# Fitting an antibody Fv to an enterococcal bacteriocin

A lysine stands in a loop on the target, its positive charge carried at the end of a long, flexible side chain. The target is a lactococcin 972 family bacteriocin from Enterococcus faecium, possibly a single domain of it, and the binder is an antibody Fv. All structures and binding outcomes here come from computation, not from experiment.

Target sequence: MEICCWRRDFNCGVNGFKVYANYYHARAKHSATAKNGRGGQVRSVQKAGVRAYATCNATLTGNTGWWNVY

Starting design: VH: EVQLVESGGGLVQPGGSLRLSCAASGYTSGNYWMNWVRQAPGKGLEWVGDINHEYGTTNYNQNFKDRFTISRDKSKNTAYLQMNSLRAEDTAVYYCARESTIIINDPFEYYWGQGTLVTVSS VL: DIQMTQSPSSLSASVGDRVTITCRASESVSARGESFLNWFQQKPGKAPKLLIYSASNLQSGVPSRFSGSGSGTDFTLTISSLQPEDFATYYCHQDFSDEDAFGQGTKVEIK

Backbone model:
Amino acid sequence: MEICCWRRDFNCGVNGFKVYANYYHARAKHSATAKNGRGGQVRSVQKAGVRAYATCNATLTGNTGWWNVY
Amino acid sequence: EVQLVESGGGLVQPGGSLRLSCAASGYTSGNYWMNWVRQAPGKGLEWVGDINHEYGTTNYNQNFKDRFTISRDKSKNTAYLQMNSLRAEDTAVYYCARESTIIINDPFEYYWGQGTLVTVSS
Amino acid sequence: DIQMTQSPSSLSASVGDRVTITCRASESVSARGESFLNWFQQKPGKAPKLLIYSASNLQSGVPSRFSGSGSGTDFTLTISSLQPEDFATYYCHQDFSDEDAFGQGTKVEIK
């Protein structure tokens, strides 16, 4: 099971059923992405000042999450 | 199925004020942006501003920021556009449009209401 | 703020024609391989309808004769074989910045 790095304002992980990622940026357009090991992927894109939340179904391996700033 | 109904349009004199409402029905939970977009007769679309339903964060077209205020009431699932110091050039159909920012293997969503007419005339 | 300029402002075409509409942003609306550029169709007396999002993704229920391309500042909407129901006004829209913007529109008329 792959998990994201700790970062201020970024959270990701697996709760047994779901991969989750969420990310906040006060000043820039940003996103959070959750991806499983079978190609399932969700991205939430948000304007500055709103937390982005993404979830998808977890798989046995290959679960990951990341953030972007634009 | 999400439905959006704008109301509050009508005839108003220059210098007057008007509050438009955008009532949403159907599935309305989650994190989304409600947009206000206007269209003067025979003209193109002009973005006025938006509000995040969950957090109340707003963004404005600079041309309107001093005169227009966007708000929402979560308990009524309604967004508002308060327009002050109205001018003849503010005559337009005003639309609200719901923009979903959470996509679970689904495409981007952008749903429009029917529009409400505002006429600013002596 | 980002200004959006469409070309042409209007065009006349016949059923079956290939139609190309361009949209230029005053600054990039793309980052990290994603373009924050959408296309809407509007018929007289109706609300706009989303055709294409993120520059090239066809919205569900939109005919495959519609396609979008481009990145950065330059984008194109193409109708591969114009149909009678496609006579409408088309708008590009950027949602990259906090302040959204529409292009001025392109009216597609019957020749």

Numbering runs sequentially along each chain. Binder residues are marked heavy or light, and all others belong to the target.

In the starting model, that lysine, Lys47, forms salt bridges with heavy Asp50 and light Asp100. Heavy Trp33 rests against Lys47 and Val50 and hydrogen-bonds to Gln46. Light Glu34 pairs with Arg43, while light Phe36 and Phe96 pack against the C-terminal Tyr70. Each variant is made from, and compared with, the working design, meaning the best so far.

## Variant 1: heavy I103R, light D98N

The first mutations are heavy I103R and light D98N, and predicted binding improves. Heavy Ile103, in CDR-H3, only grazes Val42 and Arg43. With arginine there, the backbone hydrogen-bonds to that of Arg43 and the residue packs against Val45.

Light Asn98 keeps the aspartate's backbone hydrogen bond to Lys47 and adds one to the backbone of Ala48, plausibly because an amide can donate where a carboxylate cannot. Either mutation could account for the gain, and both enter the working design.

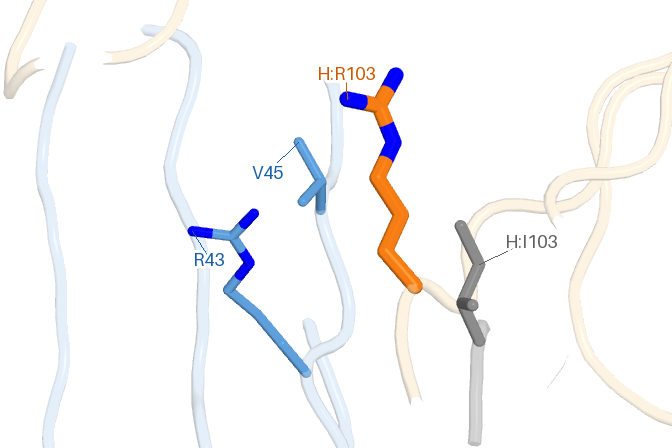
Heavy I103R beside Arg43 and Val45, with the old binder laid onto the new pose, the old side chain gray, the new one orange and target residues blue. These views use one predicted model apiece and draw its polar contacts as dashes; only those that persist from model to model count as bonds in the text.

## Variant 2: heavy R103I and F108Y, light N98D

Heavy R103I and F108Y with light N98D render the binder less sticky toward the target in the model. Heavy Ile103 retains the backbone bond to Arg43 and the packing on Val45, so these do not require arginine. Heavy position 108 makes no lasting target contact with either ring.

Light Asp98 loses the bond to Ala48, a possible cause of the decline, which comes despite new contacts from heavy Thr101 to Ser44 and light Glu34 to Tyr70. The working design is unchanged.

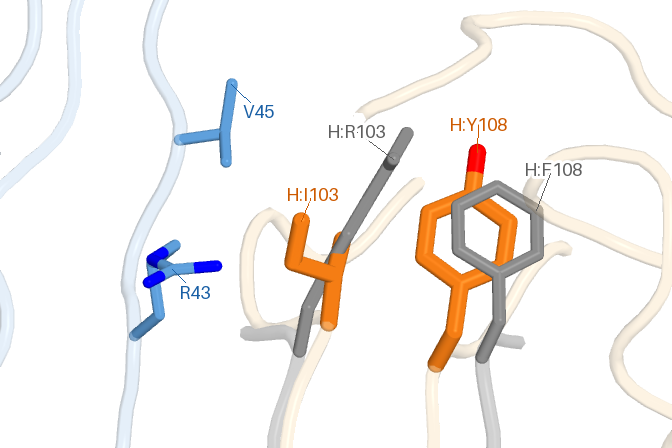
Heavy R103I and F108Y, shown with Arg43 and Val45.

## Variant 3: heavy Y55L, light D95R and D100Y

The predicted effect of heavy Y55L with light D95R and D100Y is strongly detrimental. The variant has no reliable modelled pose, so only the old contacts can guide us. Heavy Tyr55 packs on Val50, light Asp95 makes a backbone bond to Lys29, and light Asp100 pairs with Lys47.

Removing an acid beside one lysine while adding a positive charge near another is probably unfavorable, though the mutations cannot be separated. None is kept.

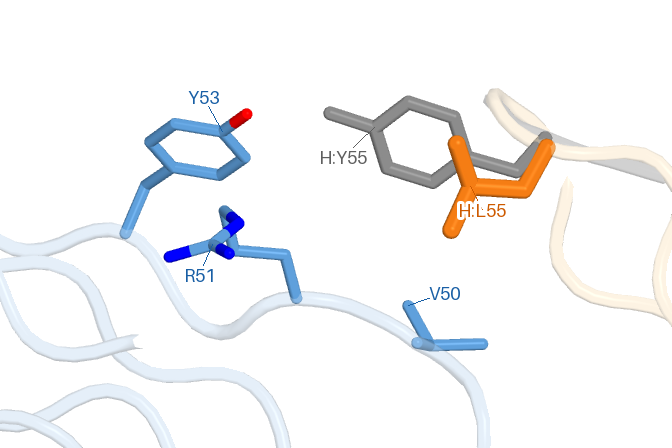
Heavy Y55L laid onto the earlier design's pose, with Val50, Arg51 and Tyr53.

## Variant 4: heavy T57P

When heavy T57P goes into the binder, predicted affinity holds about level. Proline packs against Val50 just as threonine does, suggesting that this CDR-H2 position needs a compact surface more than a hydroxyl. The working design keeps threonine.

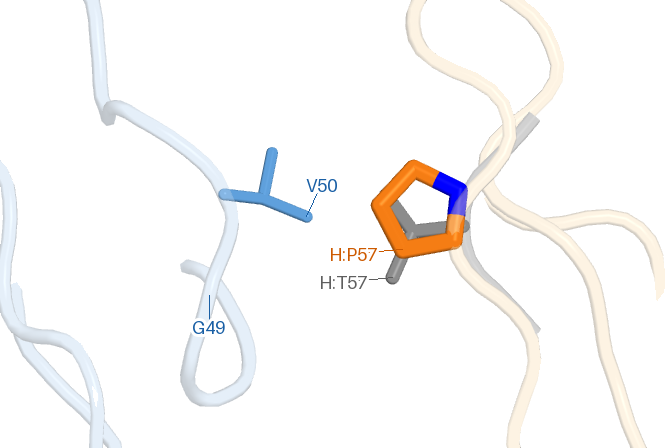
Heavy T57P beside Gly49 and Val50.

## Variant 5: light F96W

Predicted affinity for the light F96W variant goes down. Tryptophan preserves the phenylalanine's packing on Tyr70 and also reaches Lys29, while heavy Tyr55 gains a hydrogen bond to Tyr53. These added contacts do not explain the loss; perhaps the larger ring fits with some strain. Phenylalanine stays.

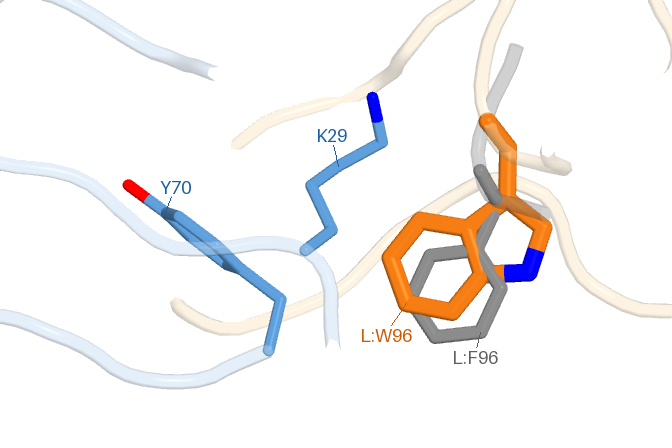
Light F96W with Lys29 and Tyr70.

## Variant 6: light A31G

The mutation here is light A31G, and predicted binding improves. Alanine packs on Tyr70, whereas glycine hardly reaches it, and heavy Ile104 also loses its packing on Gln41. The contacts therefore offer no explanation. Glycine permits backbone angles that other residues disfavor, which may let CDR-L1 settle more comfortably. It joins the working design.

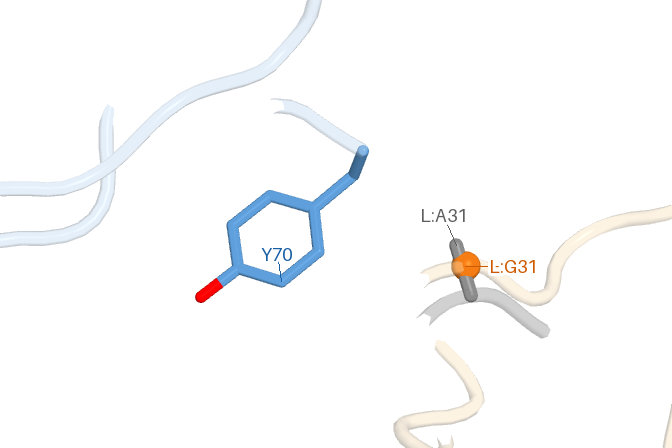
Light A31G next to Tyr70.

## Variant 7: heavy N31S, light D100R

Together, heavy N31S and light D100R leave the binder far less sticky in the prediction, with no dependable pose. In the working design, heavy Asn31 hydrogen-bonds to Gln46, which the shorter serine might not reach. Arginine at light 100 replaces the partner of Lys47 with a like charge, making repulsion a likely contributor. Both mutations are dropped.

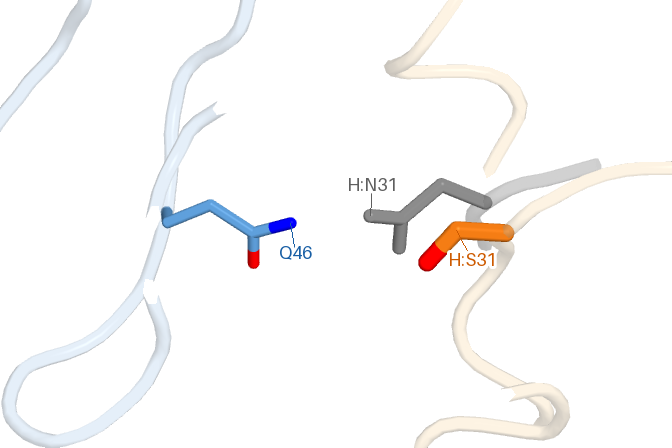
Heavy N31S laid onto the earlier design's pose, with Gln46.

## Variant 8: heavy W33G and T101I, light D100T

The expected effect of heavy W33G and T101I with light D100T is severely detrimental, and the model cannot place the binder with confidence. Glycine removes the ring that meets Gln46, Lys47 and Val50. Isoleucine replaces heavy Thr101, which packs on Gln46 and bonds backbone to backbone with Val45. Threonine at light 100 cannot form a salt bridge.

Lys47 thus loses both an aromatic neighbor and a countercharge, though no single mutation can be blamed. The working design stands.

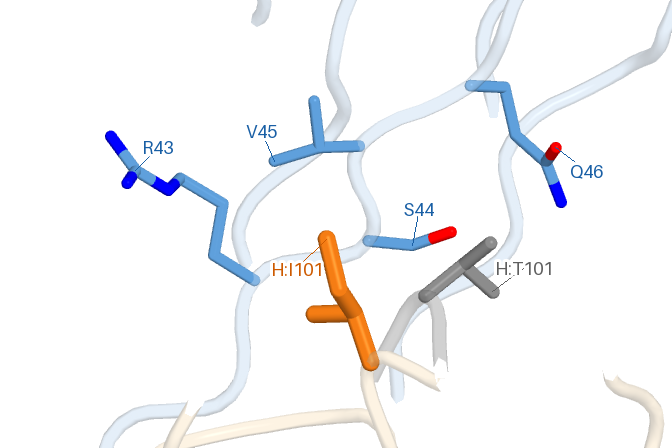
Heavy T101I laid onto the earlier design's pose, with Arg43, Ser44, Val45 and Gln46.

## Variant 9: heavy N31D, light R32N and D100E

When heavy N31D, light R32N and light D100E go in, predicted affinity rises. Heavy Asp31 keeps the hydrogen bond to Gln46. Light Asn32 still packs on Tyr70 but trades the arginine's bond to the Val69 backbone for one to Asn68. Light Glu100 preserves the salt bridge and, being longer, also packs against Lys47.

In CDR-H3, heavy Ile104 gains packing on Val42, while heavy Thr101 loses its packing on Gln46 and heavy Asn105 its bonds to Gln41. The binder becomes more negative overall, which may suit a site rich in lysine and arginine. The mutations share the credit and all are carried forward.

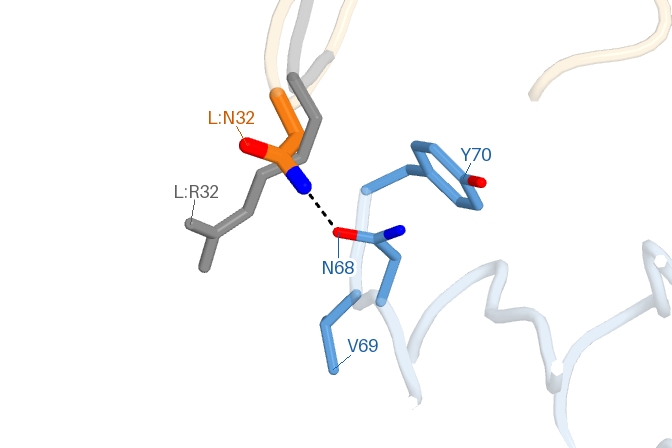
Light R32N with Asn68, Val69 and Tyr70.

## Variant 10: light G31A and F36I

Predicted affinity for the light G31A and F36I variant goes down. Light Ala31 regains its packing on Tyr70, but light Ile36 merely brushes Lys29, where phenylalanine spans Lys29, Val45 and Tyr70. Light Asn32 loses its Tyr70 packing and gains a bond to the Val69 backbone, and heavy Thr101 packs on Gln46 again.

Losing the broad ring probably matters, but variant 6 suggests that alanine carries its own cost. Neither mutation is adopted.

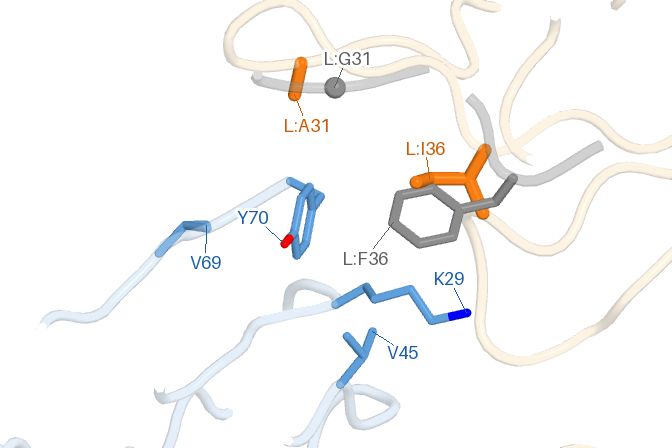
Light F36I and G31A with Lys29, Val45, Val69 and Tyr70.

## Variant 11: heavy N105A, light E34M and D95Y

This variant carries heavy N105A with light E34M and D95Y, and predicted binding worsens sharply. Heavy position 105 only skims Gln41 before and after, and light Tyr95 keeps the backbone bond to Lys29. The clearest change is at light 34, where methionine still packs on Tyr70 but forfeits the glutamate's hydrogen bond to it and salt bridge to Arg43. Removing the charge of light Asp95 may add to the loss. The variant is set aside.

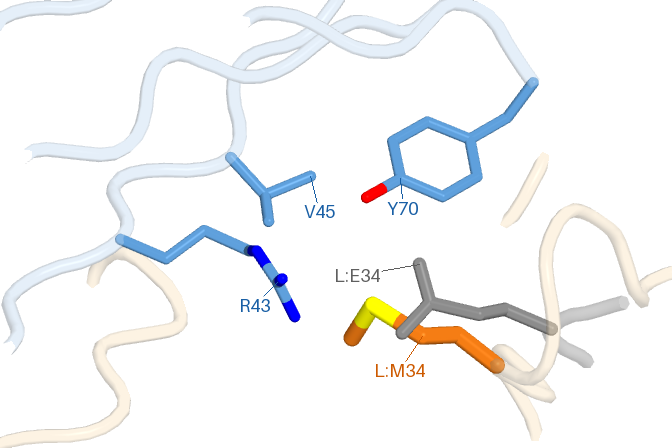
Light E34M with Arg43, Val45 and Tyr70.

## Variant 12: heavy F108Y

On its own, heavy F108Y makes the binder about as sticky as before in the model. Neither ring holds a contact with the target, and heavy Ile104 slips off Val42 at little apparent cost. This suggests that the decline in variant 2 comes from the other mutations. The working design retains phenylalanine.

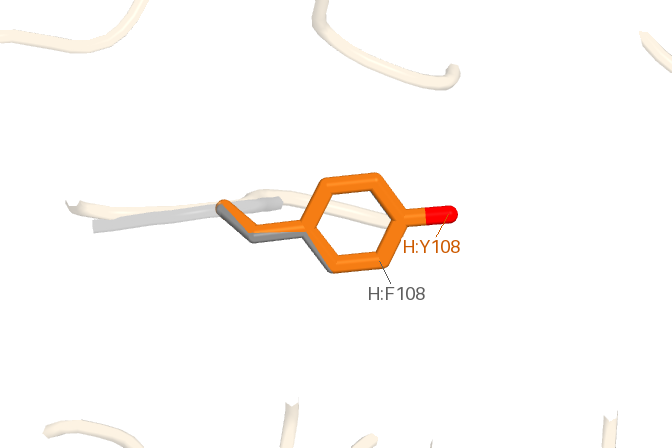
Heavy F108Y, with no target residue close enough to be drawn.

## Variant 13: heavy D50E and I104W, light E34N

The computed effect of heavy D50E and I104W with light E34N is detrimental. Heavy Trp104 packs on Val42 as isoleucine does. Heavy Glu50 keeps its salt bridge and adds packing on Lys47, and heavy Glu99 gains a salt bridge to the same lysine. However, light Asn98 loses its backbone bond and packing there, and light Glu100 its packing, so the contacts around Lys47 are largely redistributed.

Light Asn34 packs on Tyr70 but lacks the glutamate's polar links to Arg43 and Tyr70, a likely cost that echoes variant 11. Nothing is carried forward.

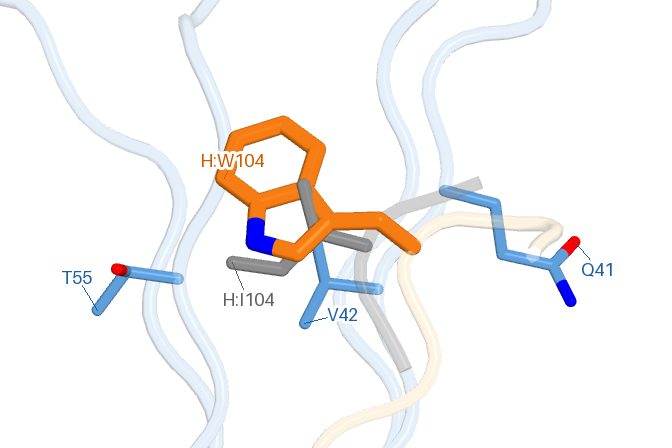
Heavy I104W with Gln41, Val42 and Thr55.

## Variant 14: heavy F108P, light N32K and N98D

When heavy F108P, light N32K and light N98D are introduced, predicted affinity falls steeply. Light Lys32 packs on Asn68 and Tyr70 and bonds to the Val69 backbone, but gives up the hydrogen bond to Asn68. Light Asp98 keeps its bonds to Lys47 and Ala48, so the Ala48 bond does not strictly need an amide, but it loses its packing on both. Heavy Tyr55 and light Glu34 lose packing on Tyr53 and Tyr70 respectively, while heavy Thr101 regains it on Gln46.

These shifts hardly explain so large a drop. Heavy Pro108 has no stable target contact but could distort CDR-H3. The working design remains as it is.

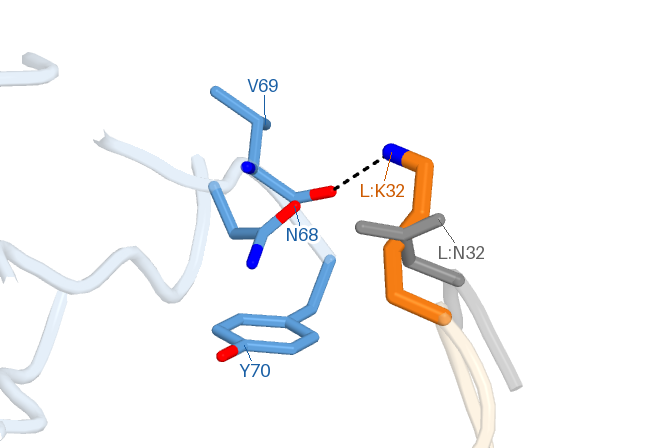
Light N32K with Asn68, Val69 and Tyr70.

## Variant 15: heavy T57P and F108Y

Predicted affinity for the heavy T57P and F108Y variant stays about the same. Heavy Pro57 takes over the threonine's packing on Val50, although heavy Tyr55 loses its own, and heavy Tyr108 remains clear of the target. The mutations appear neutral together, as they do apart, and are not adopted.

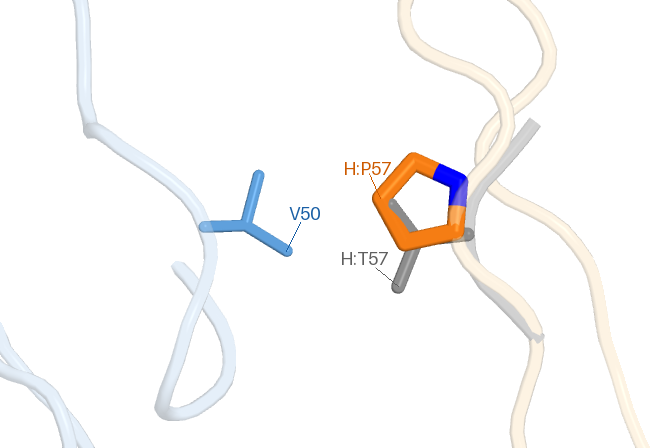
Heavy T57P beside Val50.

## Variant 16: light N32L and F36M

The mutations here are light N32L and F36M, and predicted binding worsens. Light Leu32 packs along Asn68, Val69 and Tyr70, but its side chain cannot hydrogen-bond to Asn68. Light Met36 reaches Lys29 and Tyr70 but misses Val45. Flexible or branched hydrocarbon surface seems a poor substitute for the amide and the ring, though their separate shares are unknown. Both mutations are discarded.

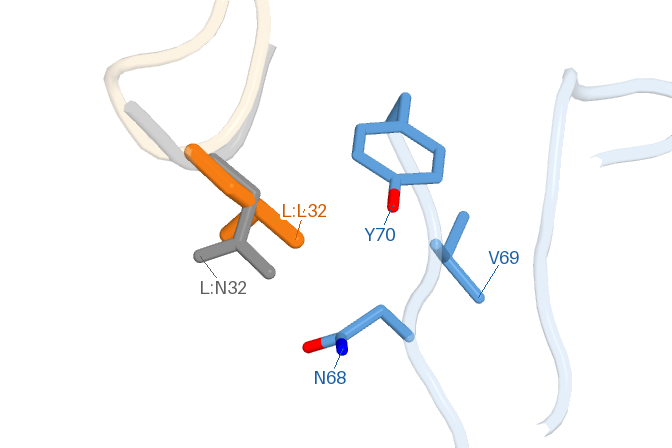
Light N32L with Asn68, Val69 and Tyr70.

## What this target wants from a binder

The best design is variant 9, which carries heavy N31D and I103R with light A31G, R32N, D98N and D100E. It is predicted to bind far better than the start, and its interface is modelled with confidence.

Final design: VH: EVQLVESGGGLVQPGGSLRLSCAASGYTSGDYWMNWVRQAPGKGLEWVGDINHEYGTTNYNQNFKDRFTISRDKSKNTAYLQMNSLRAEDTAVYYCARESTIRINDPFEYYWGQGTLVTVSS VL: DIQMTQSPSSLSASVGDRVTITCRASESVSGNGESFLNWFQQKPGKAPKLLIYSASNLQSGVPSRFSGSGSGTDFTLTISSLQPEDFATYYCHQDFSNEEAFGQGTKVEIK

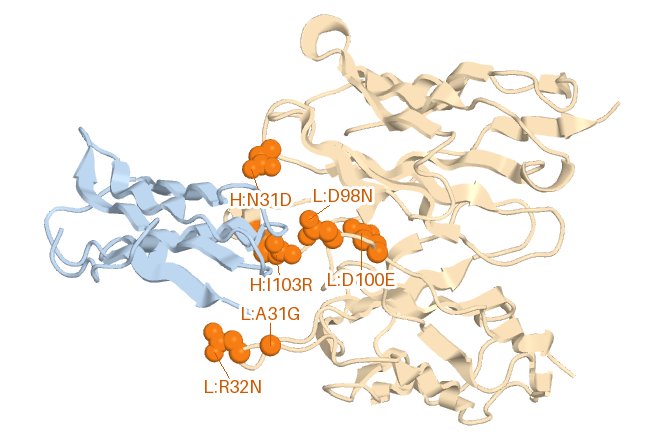
The whole final complex, with the target pale blue, the binder pale orange and side chains that differ from the start as orange spheres.

The predictions favor acids facing the target's basic residues: heavy Asp50 and light Glu100 at Lys47, and light Glu34 at Arg43. They favor aromatic rings at heavy Trp33, over Lys47 and Val50, and at light Phe36 and Phe96, against Tyr70.

Around these, the preferred design places polar side chains, with heavy Asp31 at Gln46, light Asn32 at Asn68 and light Asn98 at Ala48. Heavy Thr101 and Arg103 pair their backbones with the strand from Arg43 to Val45. Most of these preferences rest on combined mutations, but glycine at light 31 is favored on its own. Heavy 57 tolerates proline, and heavy 108 tyrosine.

The predictions argue against tryptophan at light 96 and, less directly, against removing the acid at light 34, 95 or 100, replacing the ring at light 36 or heavy 33, and placing proline at heavy 108. At this site, they favor matched charge and well-fitted side chains over extra contact alone.